# Swapping side chains on a minibinder for a coiled coil hairpin

The target is a CT398-like coiled coil hairpin domain-containing protein from Boudabousia. Its binding site lies along helices, where nonpolar side chains sit among glutamines and charged residues.

Target sequence: MKASAKQQQALLVMQKCDTALARLTYDAQHLPEHEQLRELKQAREVKTREIASLQANLSDYRREASKVANDVERMQARIEVLNQRLDASAGSPKELANMQEELDNVTARLDLVMEKQWEGDDELKKQQAQIDSIRTESENLSQQINELTAKRDAQIADLQSQAQPLIDERKAHMVIAGPELTREYDAIRKSTGGIGAVALRGRSIDGMSVQFTPAEWDRIRKAPSDEVLVSEDHEWIMVRVDD

Starting minibinder, 70 residues: SSEEPIAEIREGIRILKPGATQEEIDDLAGKHILWAMKLSADPDNPELRGAFDEFQRLLEEAQEEAARRS

Here is the predicted structure of the unmutated complex.
């Protein structure tokens, strides 16, 4: 393949852009905020499920408390009726004695049920306070999630702002390199996992000495400036750079 | 992610869109790079995820077919 020295040198700028773009993409994917946000969101979901479970238990307990309140009301009404009849002496001596026994029994039972009702009402207050505490914890998690989301989004926007000029510069040098040389470079970058072109200064690639076979070195030395050189060992395009 | 995806974007577009100019390939690759960064922040976006996954699947199929022809 033949390309001018100017076309070949454009590949070095394209390679620099592509390497930097790969780093920016890696950084965006590996922000520590990604895992931190996942953890905070999972913790908030646990709180949501805990609240739902406690609310269901509280709802069941309130339904039971309503049944007890209805029984209390019925016993109070019966006591009132019995007191009115006893005060009016409305019945035979045996009937009045039975009413007094029932009054004593219902009154004793009402006292026990009302004590249970009071204890249940106290437990309802404790359970509601627990739900309220977990809601406050969930709200605090939501605030942390919002702040960390804003931080992550700002970091992504900054990485994108750094990527855009590299995308533009890569395209400008692609126009210089031309479509045929760019196609070869792109194919080599794919096959090597990221490197399509390297700077060759004498026997050095990127400032490091390289061992060429005598045959390969003889080919490099004798190649015209418009011959595109590809490494036998690494498959990179070697762009010759003078002095 | 892996060492492979970013290095493959432009070659994959060329395989999937054989009539595309190099300028069109670079424009699409640039958009894809920026979308990949945005997906890092919004991985469950159904339009972005669906388009990205479809592109990756088609790219893998095209590469396997090309390998069989060599």
């Amino acid at each position: 393949m033949k390309a001018s020295a100017k076309q070949q040198q454009a590949l070095l700028v394209m390679q620099k852009c592509d390497t930097a773009l790969a780093r920016l993409t890696y950084d965006a994917q590996h922000l520590p905020e990604h895992e931190q946000l996942r953890e905070l969101k999972q913790a908030r979901e646990v709180k949501t499920r805990e609240i739902a479970s406690l609310q269901a238990n509280l709802s069941d307990y309130r339904r039971e408390a309503s049944k007890v309140a209805n029984d209390v009301e019925r016993m109070q009404a019966r006591i009132e009726v019995l007191n009115q009849r006893l005060d009016a002496s409305a019945g035979s001596p045996k009937e009045l004695a039975n009413m007094q026994e029932e009054l004593d029994n219902v009154t004793a039972r009402l006292d026990l049920v009302m004590e249970k009702q009071w204890e249940g009402d106290d437990e309802l207050k404790k359970q509601q306070a627990q739900i309220d505490s977990i809601r406050t914890e969930s709200e605090n998690l939501s605030q942390q999630i919002n702040e960390l989301t804003a931080k992550r989004d700002a970091q992504i926007a900054d990485l994108q702002s750094q990527a855009q000029p590299l995308i533009d510069e890569r395209k400008a040098h692609m126009v210089i390199a031309g479509p045929e040389l760019t196609r070869e470079y792109d194919a080599i970058r794919k096959s090597t996992g990221g490197i399509g072109a390297v700077a060759l200064r004498g026997r050095s690639i990127d400032g490091m000495s390289v061992q060429f076979t005598p045959a390969e070195w003889d080919r490099i030395r004798k190649a015209p400036s418009d011959e595109v050189l590809v490494s036998e060992d690494h498959e990179w395009i070697m762009v010759r750079v003078d002095d | 992610s892996s060492e492979e995806p970013i290095a493959e974007i432009r070659e994959g577009i060329r395989i999937l869109k054989p009539g595309a100019t190099q300028e069109e390939i670079d424009d699409l690759a640039g958009k894809h790079i920026l979308w990949a960064m945005k997906l890092s922040a919004d991985p469950d976006n159904p339009e972005l995820r669906g388009a990205f996954d479809e592109f990756q699947r088609l790219l893998e199929e095209a590469q396997e077919e090309a390998a069989r022809r060599s």

All structures and binding outcomes here come from computation, and only experiments could confirm them. Each round makes one or more swaps in the incumbent, the best design so far.

## Round 1: I6H, R14E, M37N

What happens when two nonpolar binder residues turn polar and Arg14 reverses its charge?

Result: Predicted binding is far weaker, and the variant cannot be placed reliably. In the incumbent, Ile6 rests on target Ala22 and Thr25, Arg14 pairs with target Asp186, and Met37 nestles among target residues including Leu24, Ala28 and Leu159. Lost nonpolar packing is a plausible cause, though no single swap can be blamed.

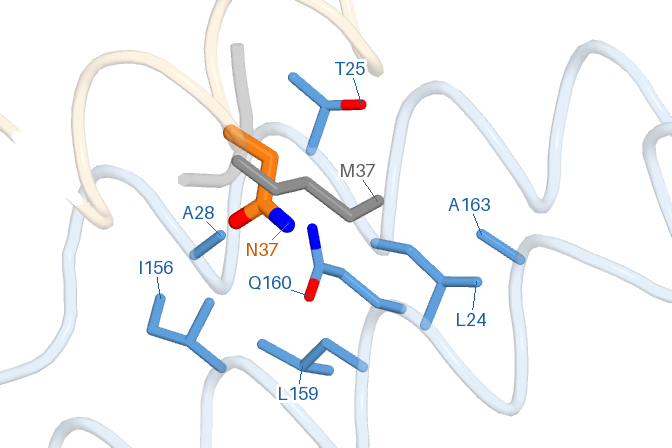
M37N laid onto the earlier pose near target Leu24, Ala28 and Leu159, with the old side chain gray, the new one orange and target residues blue. Each close-up shows one of several predicted models, with close polar atoms joined by dashes; the text follows the consensus of the predictions, so the two can differ.

## Round 2: E11Y, D27Q, S40H

How does the binder fare with two acids replaced and a histidine at position 40?

Result: It is much less likely to bind, by the model. His40 hydrogen bonds to target Gln29, which serine only grazed. However, Gln27 loses aspartate's salt bridge to target Lys171, Tyr11 gives up the contact with target Lys190, and the binder shifts.

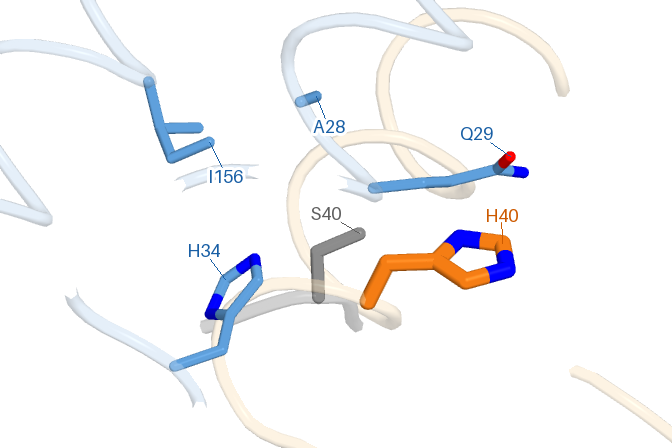
S40H beside target Ala28, Gln29, His34 and Ile156.

## Round 3: E3M, A7M, Q22E

What do two methionines near the binder's N terminus and a new acid in helix 2 do?

Result: Predicted binding is about the same, and the incumbent stays. Glu22 gains a salt bridge to target Arg183 but sits near the like charge of target Asp186. Met3 only brushes target Tyr26, and Met7 loses alanine's contact with target Arg189. Gains and losses may cancel.

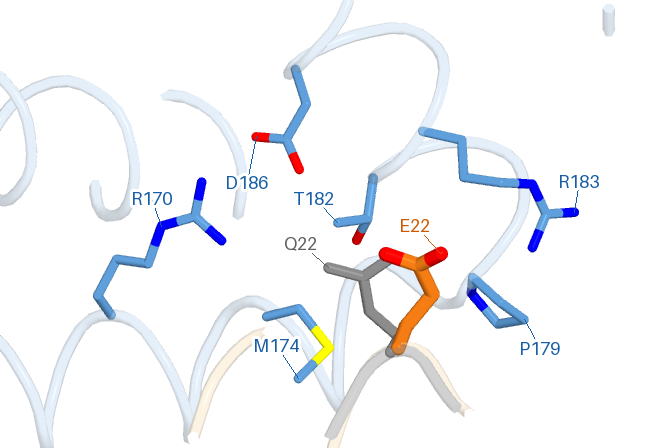
Q22E among target Met174, Pro179, Arg183 and Asp186.

## Round 4: A7D, L34V, A41R

What follows from charging two binder alanines and shortening Leu34?

Result: The set is predicted to impair binding severely, leaving no dependable pose. Leu34 had lain against target Gln160 and Ile167, and the two alanines against target Arg189 and Arg152. Valine may not reach as far, and Arg41 may repel target Arg152, but these effects cannot be separated.

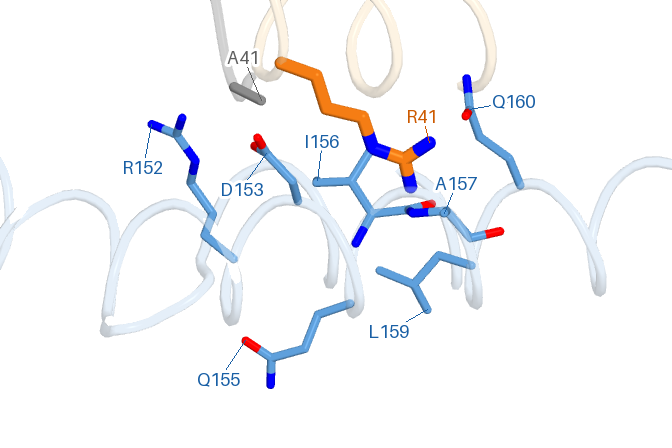
A41R laid onto the earlier pose, near target Arg152, Asp153 and Ile156.

## Round 5: R14Y

How does tyrosine compare with arginine at this position in binder helix 1?

Result: The swap is expected to reduce affinity. Arg14 had formed a salt bridge with target Asp186, despite lying close to target Arg183. Tyr14 finds no lasting partner and the pose moves, suggesting that the charge pair helps hold helix 1 in place.

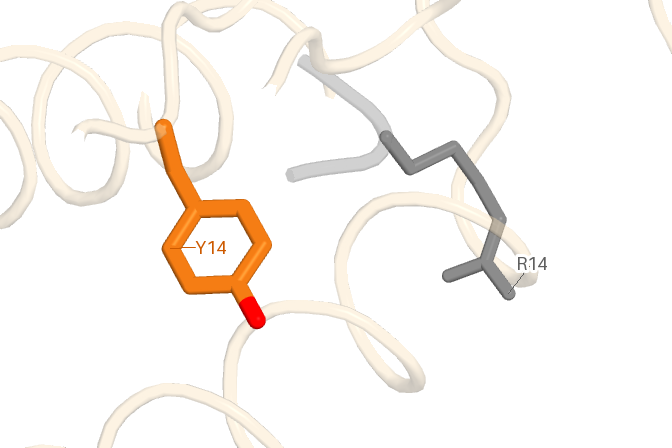
R14Y, with the old binder laid onto the new pose.

## Round 6: S40L

What does leucine do in place of a small polar residue in binder helix 2?

Result: It is predicted to improve binding, and S40L enters the incumbent. Ser40 had only skimmed the surface, whereas Leu40 settles against target Ala28 and Gln29. The longer nonpolar side chain probably fills space that serine left open, and leucine also suits a helix.

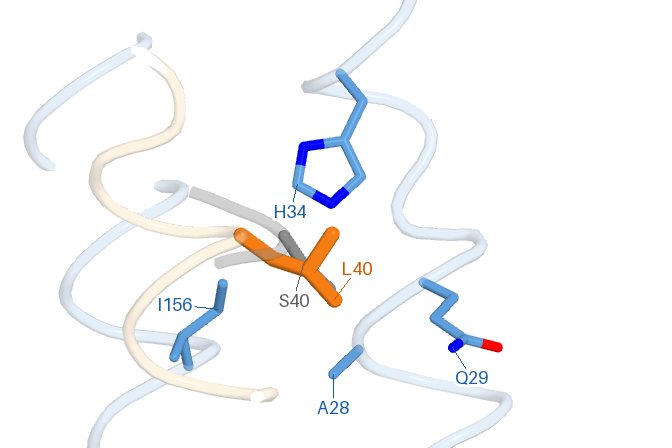
S40L beside target Ala28, Gln29, His34 and Ile156.

## Round 7: Q63N

Does shortening an amide in binder helix 3 matter?

Result: Expected affinity is essentially unchanged, and the swap is not kept. Both side chains make only glancing contact with target Lys190, so little seems to be at stake in this pose.

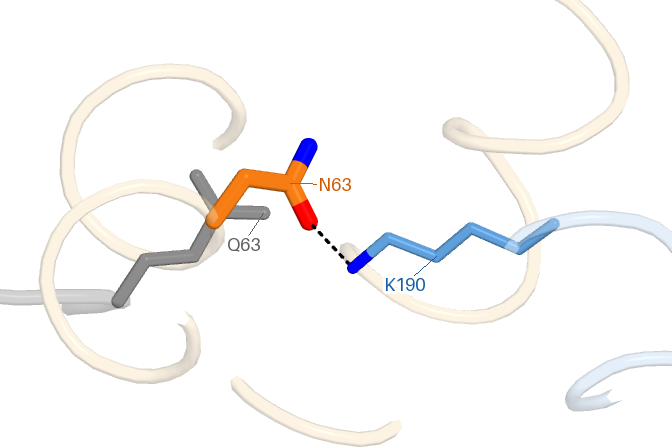
Q63N near target Lys190.

## Round 8: R10F

What happens when an aromatic ring replaces binder Arg10?

Result: Computed binding stays about level, so the incumbent remains. Arg10 had paired with target Asp18 while lying near target Arg170 and Arg189. Phe10 has no stable contact, and the binder repositions. Relief from repulsion may offset the lost salt bridge.

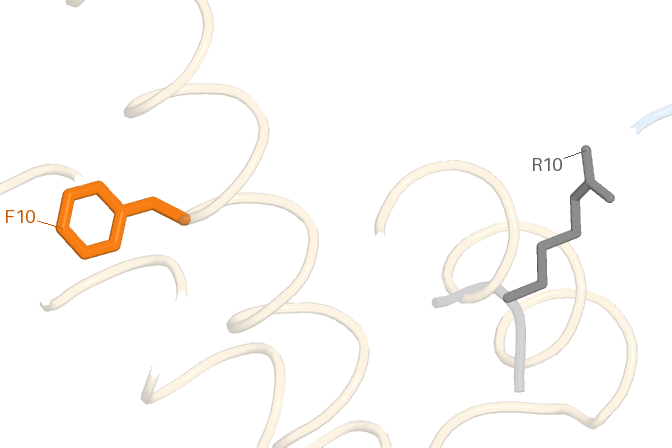
R10F, with the old binder laid onto the new pose.

## Round 9: E4W, E11I, D42E

What comes of making two binder glutamates nonpolar and lengthening a loop acid?

Result: The variant is about as likely to bind, by the model, and is set aside. Glu4's salt bridge to target Arg189 and Glu11's contact with target Lys190 disappear, and none of the new residues engages the target steadily. In the shifted pose, binder Ile33 reaches target Ile167, which may compensate.

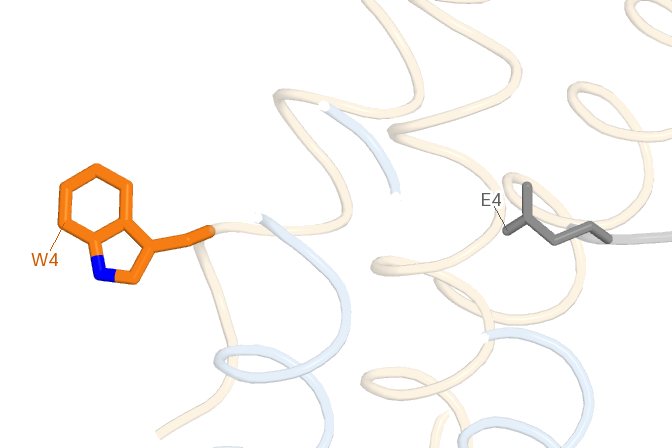
E4W, with the old binder laid onto the new pose.

## Round 10: A7V, E23D, L34M

How do three chemically conservative swaps fare together?

Result: They are computed to be unfavorable. Met34 keeps leucine's contacts with target Gln160 and Ile167. The shorter Asp23, however, loses the salt bridge to target Lys171, and Val7 leaves target Lys190 as the pose shifts. Keeping a charge does not guarantee keeping its partner.

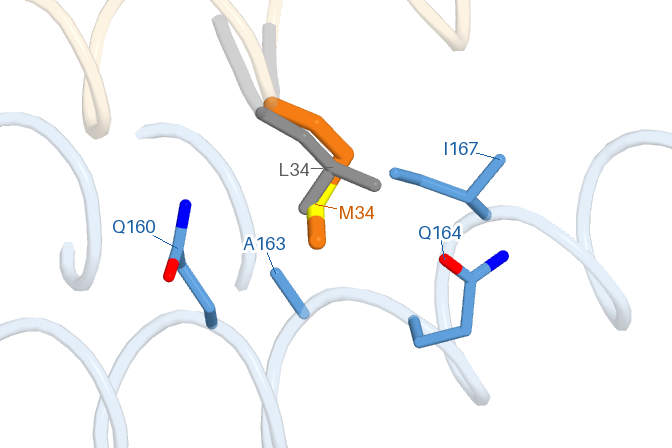
L34M beside target Gln160, Ala163, Gln164 and Ile167.

## Round 11: E3P

What does proline do in the binder's opening loop?

Result: Predicted binding is much weaker, with no trustworthy placement on the target. Glu3 had no persistent target contact to lose, so the contacts do not explain this.

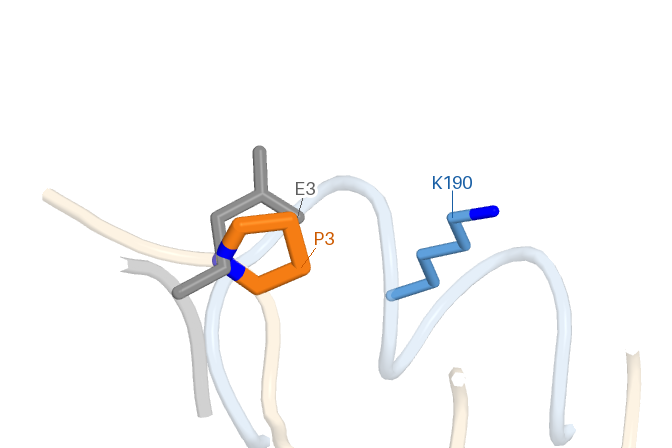
E3P, shown with target Lys190.

## Round 12: E11R, R14K, L34A

What happens with two new basic residues in binder helix 1 and alanine at position 34?

Result: The combination is expected to reduce affinity sharply, and no clear pose emerges. Glu11 had touched target Lys190, which arginine could repel, and Arg14 had paired with target Asp186. Alanine probably cannot cover target Ile167 as Leu34 did. Any of the three may contribute.

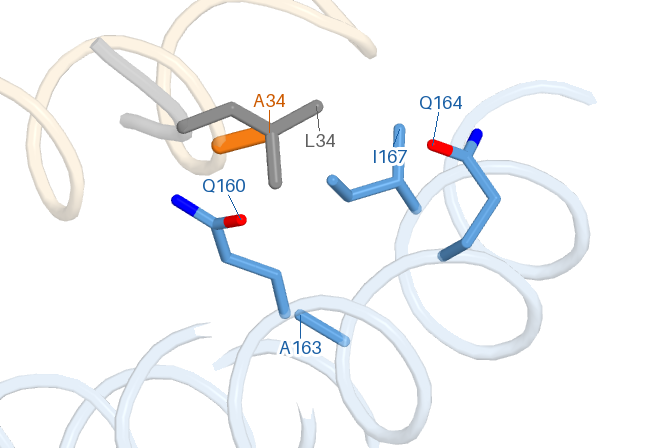
L34A beside target Gln160, Ala163, Gln164 and Ile167.

## Round 13: L40F

How does phenylalanine compare with leucine at binder position 40?

Result: The swap is computed to be strongly unfavorable, and the binder's placement becomes uncertain. Leu40 had fitted against target Ala28 and Gln29. A broad, rigid ring may be the wrong shape for that spot, even though it too is nonpolar.

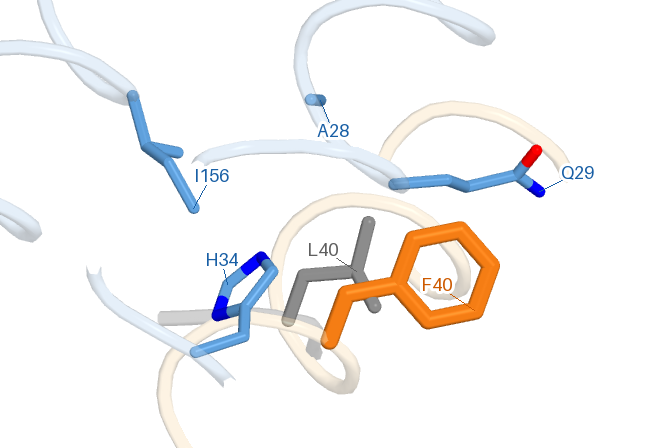
L40F laid onto the earlier pose, near target Ala28, Gln29, His34 and Ile156.

## Round 14: E3W, Q22F, L34N

What follows when the binder gains two aromatics and Leu34 becomes an amide?

Result: Binding is far less likely, by the model. Asn34 hydrogen bonds to target Gln164 but loses leucine's packing against target Gln160 and Ile167. Phe22 trades target Met174 for Arg183, Trp3 finds no regular partner, and the pose shifts. The new hydrogen bond may be poor payment for the lost packing.

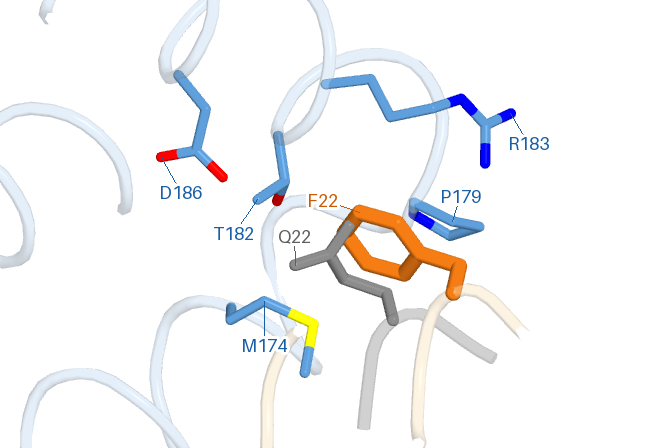
Q22F among target Met174, Pro179, Thr182 and Arg183.

## Round 15: A41Q

What does a longer polar side chain do at the end of binder helix 2?

Result: It is predicted to impair binding. Gln41 keeps alanine's contacts with target Arg152 and Ile156 and adds a hydrogen bond to the backbone of target Asp153. Meanwhile, binder Leu34 stops packing against target Gln160. That loss, or the cost of stripping water from an amide, may outweigh the gain.

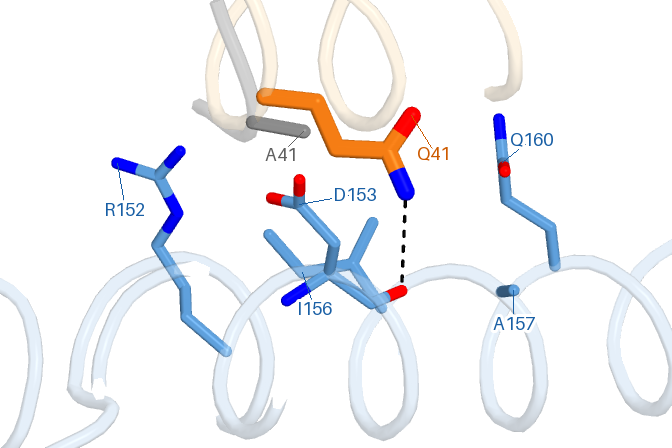
A41Q near target Arg152, Asp153, Ile156 and Gln160.

## Round 16: E3P, A7F, A41M

How does the loop proline fare alongside two large nonpolar replacements for alanine?

Result: Together they are expected to enhance affinity, and all three join S40L in the incumbent. Met41 retains the backbone hydrogen bond to target Arg152 and extends its packing from target Ile156 to Asp153. Neither Pro3 nor Phe7 holds a target contact. As the pose shifts, helix 1 loses contacts and binder Ile33 gains target Ile167. Since E3P alone was computed to be very unfavorable, its effect appears to depend on the accompanying swaps.

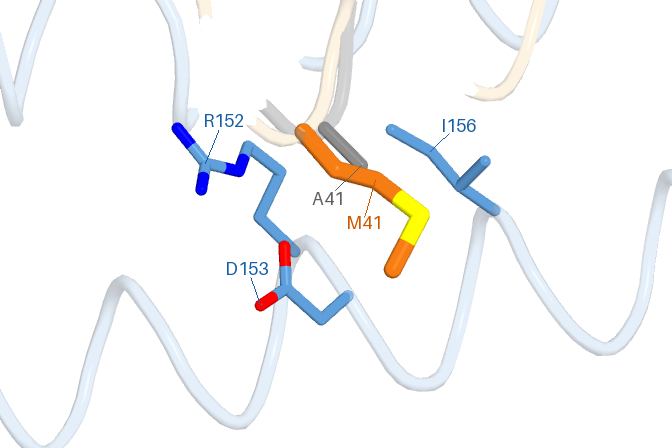
A41M beside target Arg152, Asp153 and Ile156.

## Round 17: F7A

What happens when binder position 7 returns to alanine?

Result: Predicted binding is far weaker. Ala7 touches target Lys190, where Phe7 had no steady partner, but the binder moves. Its Ile33 loses target Ile167, Met37 loses target Leu159, and Asp44 loses a salt bridge to target Lys41. Phe7 may act indirectly, by favoring a pose that seats helix 2 well.

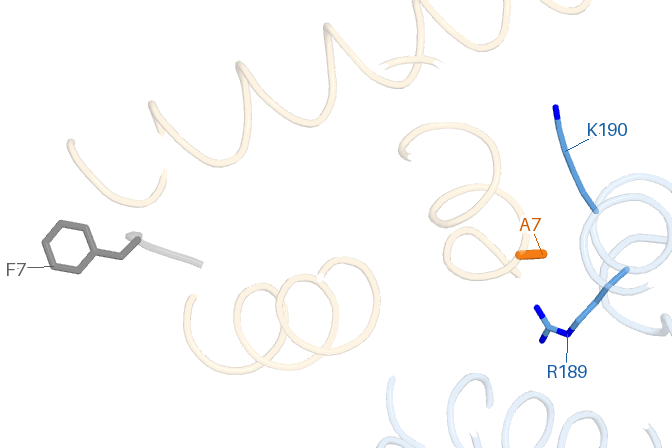
F7A near target Arg189 and Lys190, with the old binder laid onto the new pose.

## Round 18: F7A, R10F, Q63N

What does the same reversal do when paired with two swaps tried earlier?

Result: Predicted binding roughly matches the incumbent's, and the swaps are not adopted. In a shifted pose, all three positions gain contacts: Ala7 with target Arg189 and Lys190, Phe10 with target Arg170, and Asn63 through hydrogen bonds to target Lys190. R10F and Q63N together appear to offset the loss of Phe7, though their shares are unknown.

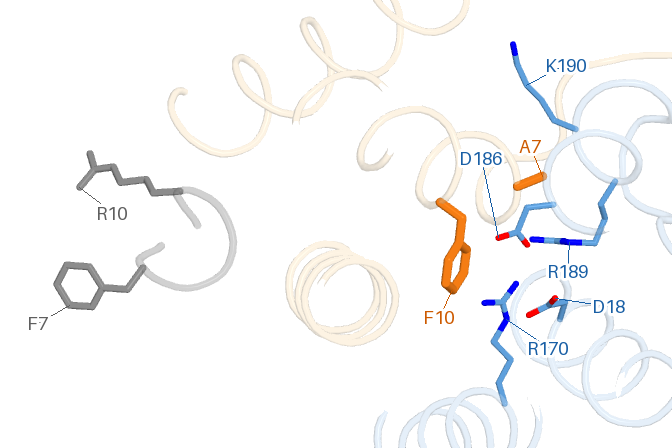
R10F and F7A near target Arg170, Arg189 and Lys190, with the old binder laid onto the new pose.

## The final design

The best design is the incumbent from round 16. It carries E3P, A7F, S40L and A41M, has a confidently modelled interface, and is predicted to bind more strongly than the start.

Final sequence: SSPEPIFEIREGIRILKPGATQEEIDDLAGKHILWAMKLLMDPDNPELRGAFDEFQRLLEEAQEEAARRS

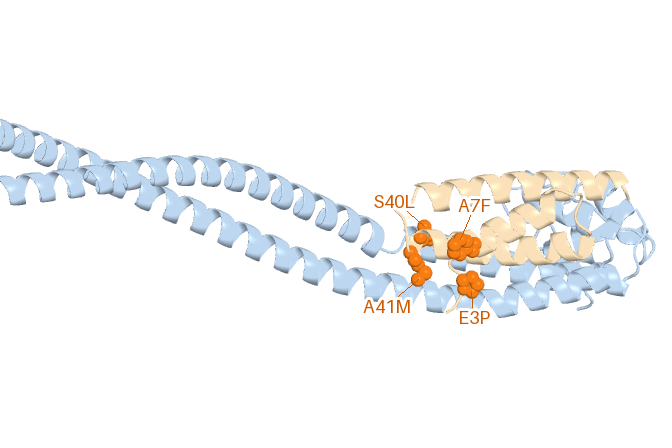
The final complex, with the target pale blue, the binder pale orange and side chains that differ from the start as orange spheres.

## What this target wants from a binder

The predictions favor a nonpolar stripe along binder helix 2. Ile33 meets target Leu21 and Ile167, Leu34 meets target Gln160 and Ile167, and Met37 meets target Leu24 and Leu159. Leucine suits position 40, against target Ala28 and Gln29. Methionine fits position 41, against target Ile156, although it was never tested alone. At the edges, binder Asp44 pairs with target Lys41, Asp26 rests on target Met174, and Ser70 hydrogen bonds to target Arg183. The model also favors keeping Phe7 in this design, despite its lack of a steady target contact.

The predictions argue against phenylalanine at binder position 40, glutamine at 41 and, in the starting design, tyrosine at 14. Replacing Leu34 or Met37 with shorter or polar residues also looks risky, as does breaking the early salt bridges to target Lys171, though that evidence comes only from combined swaps. Overall, the model favors well-fitted nonpolar side chains on helix 2 over extra hydrogen bonds.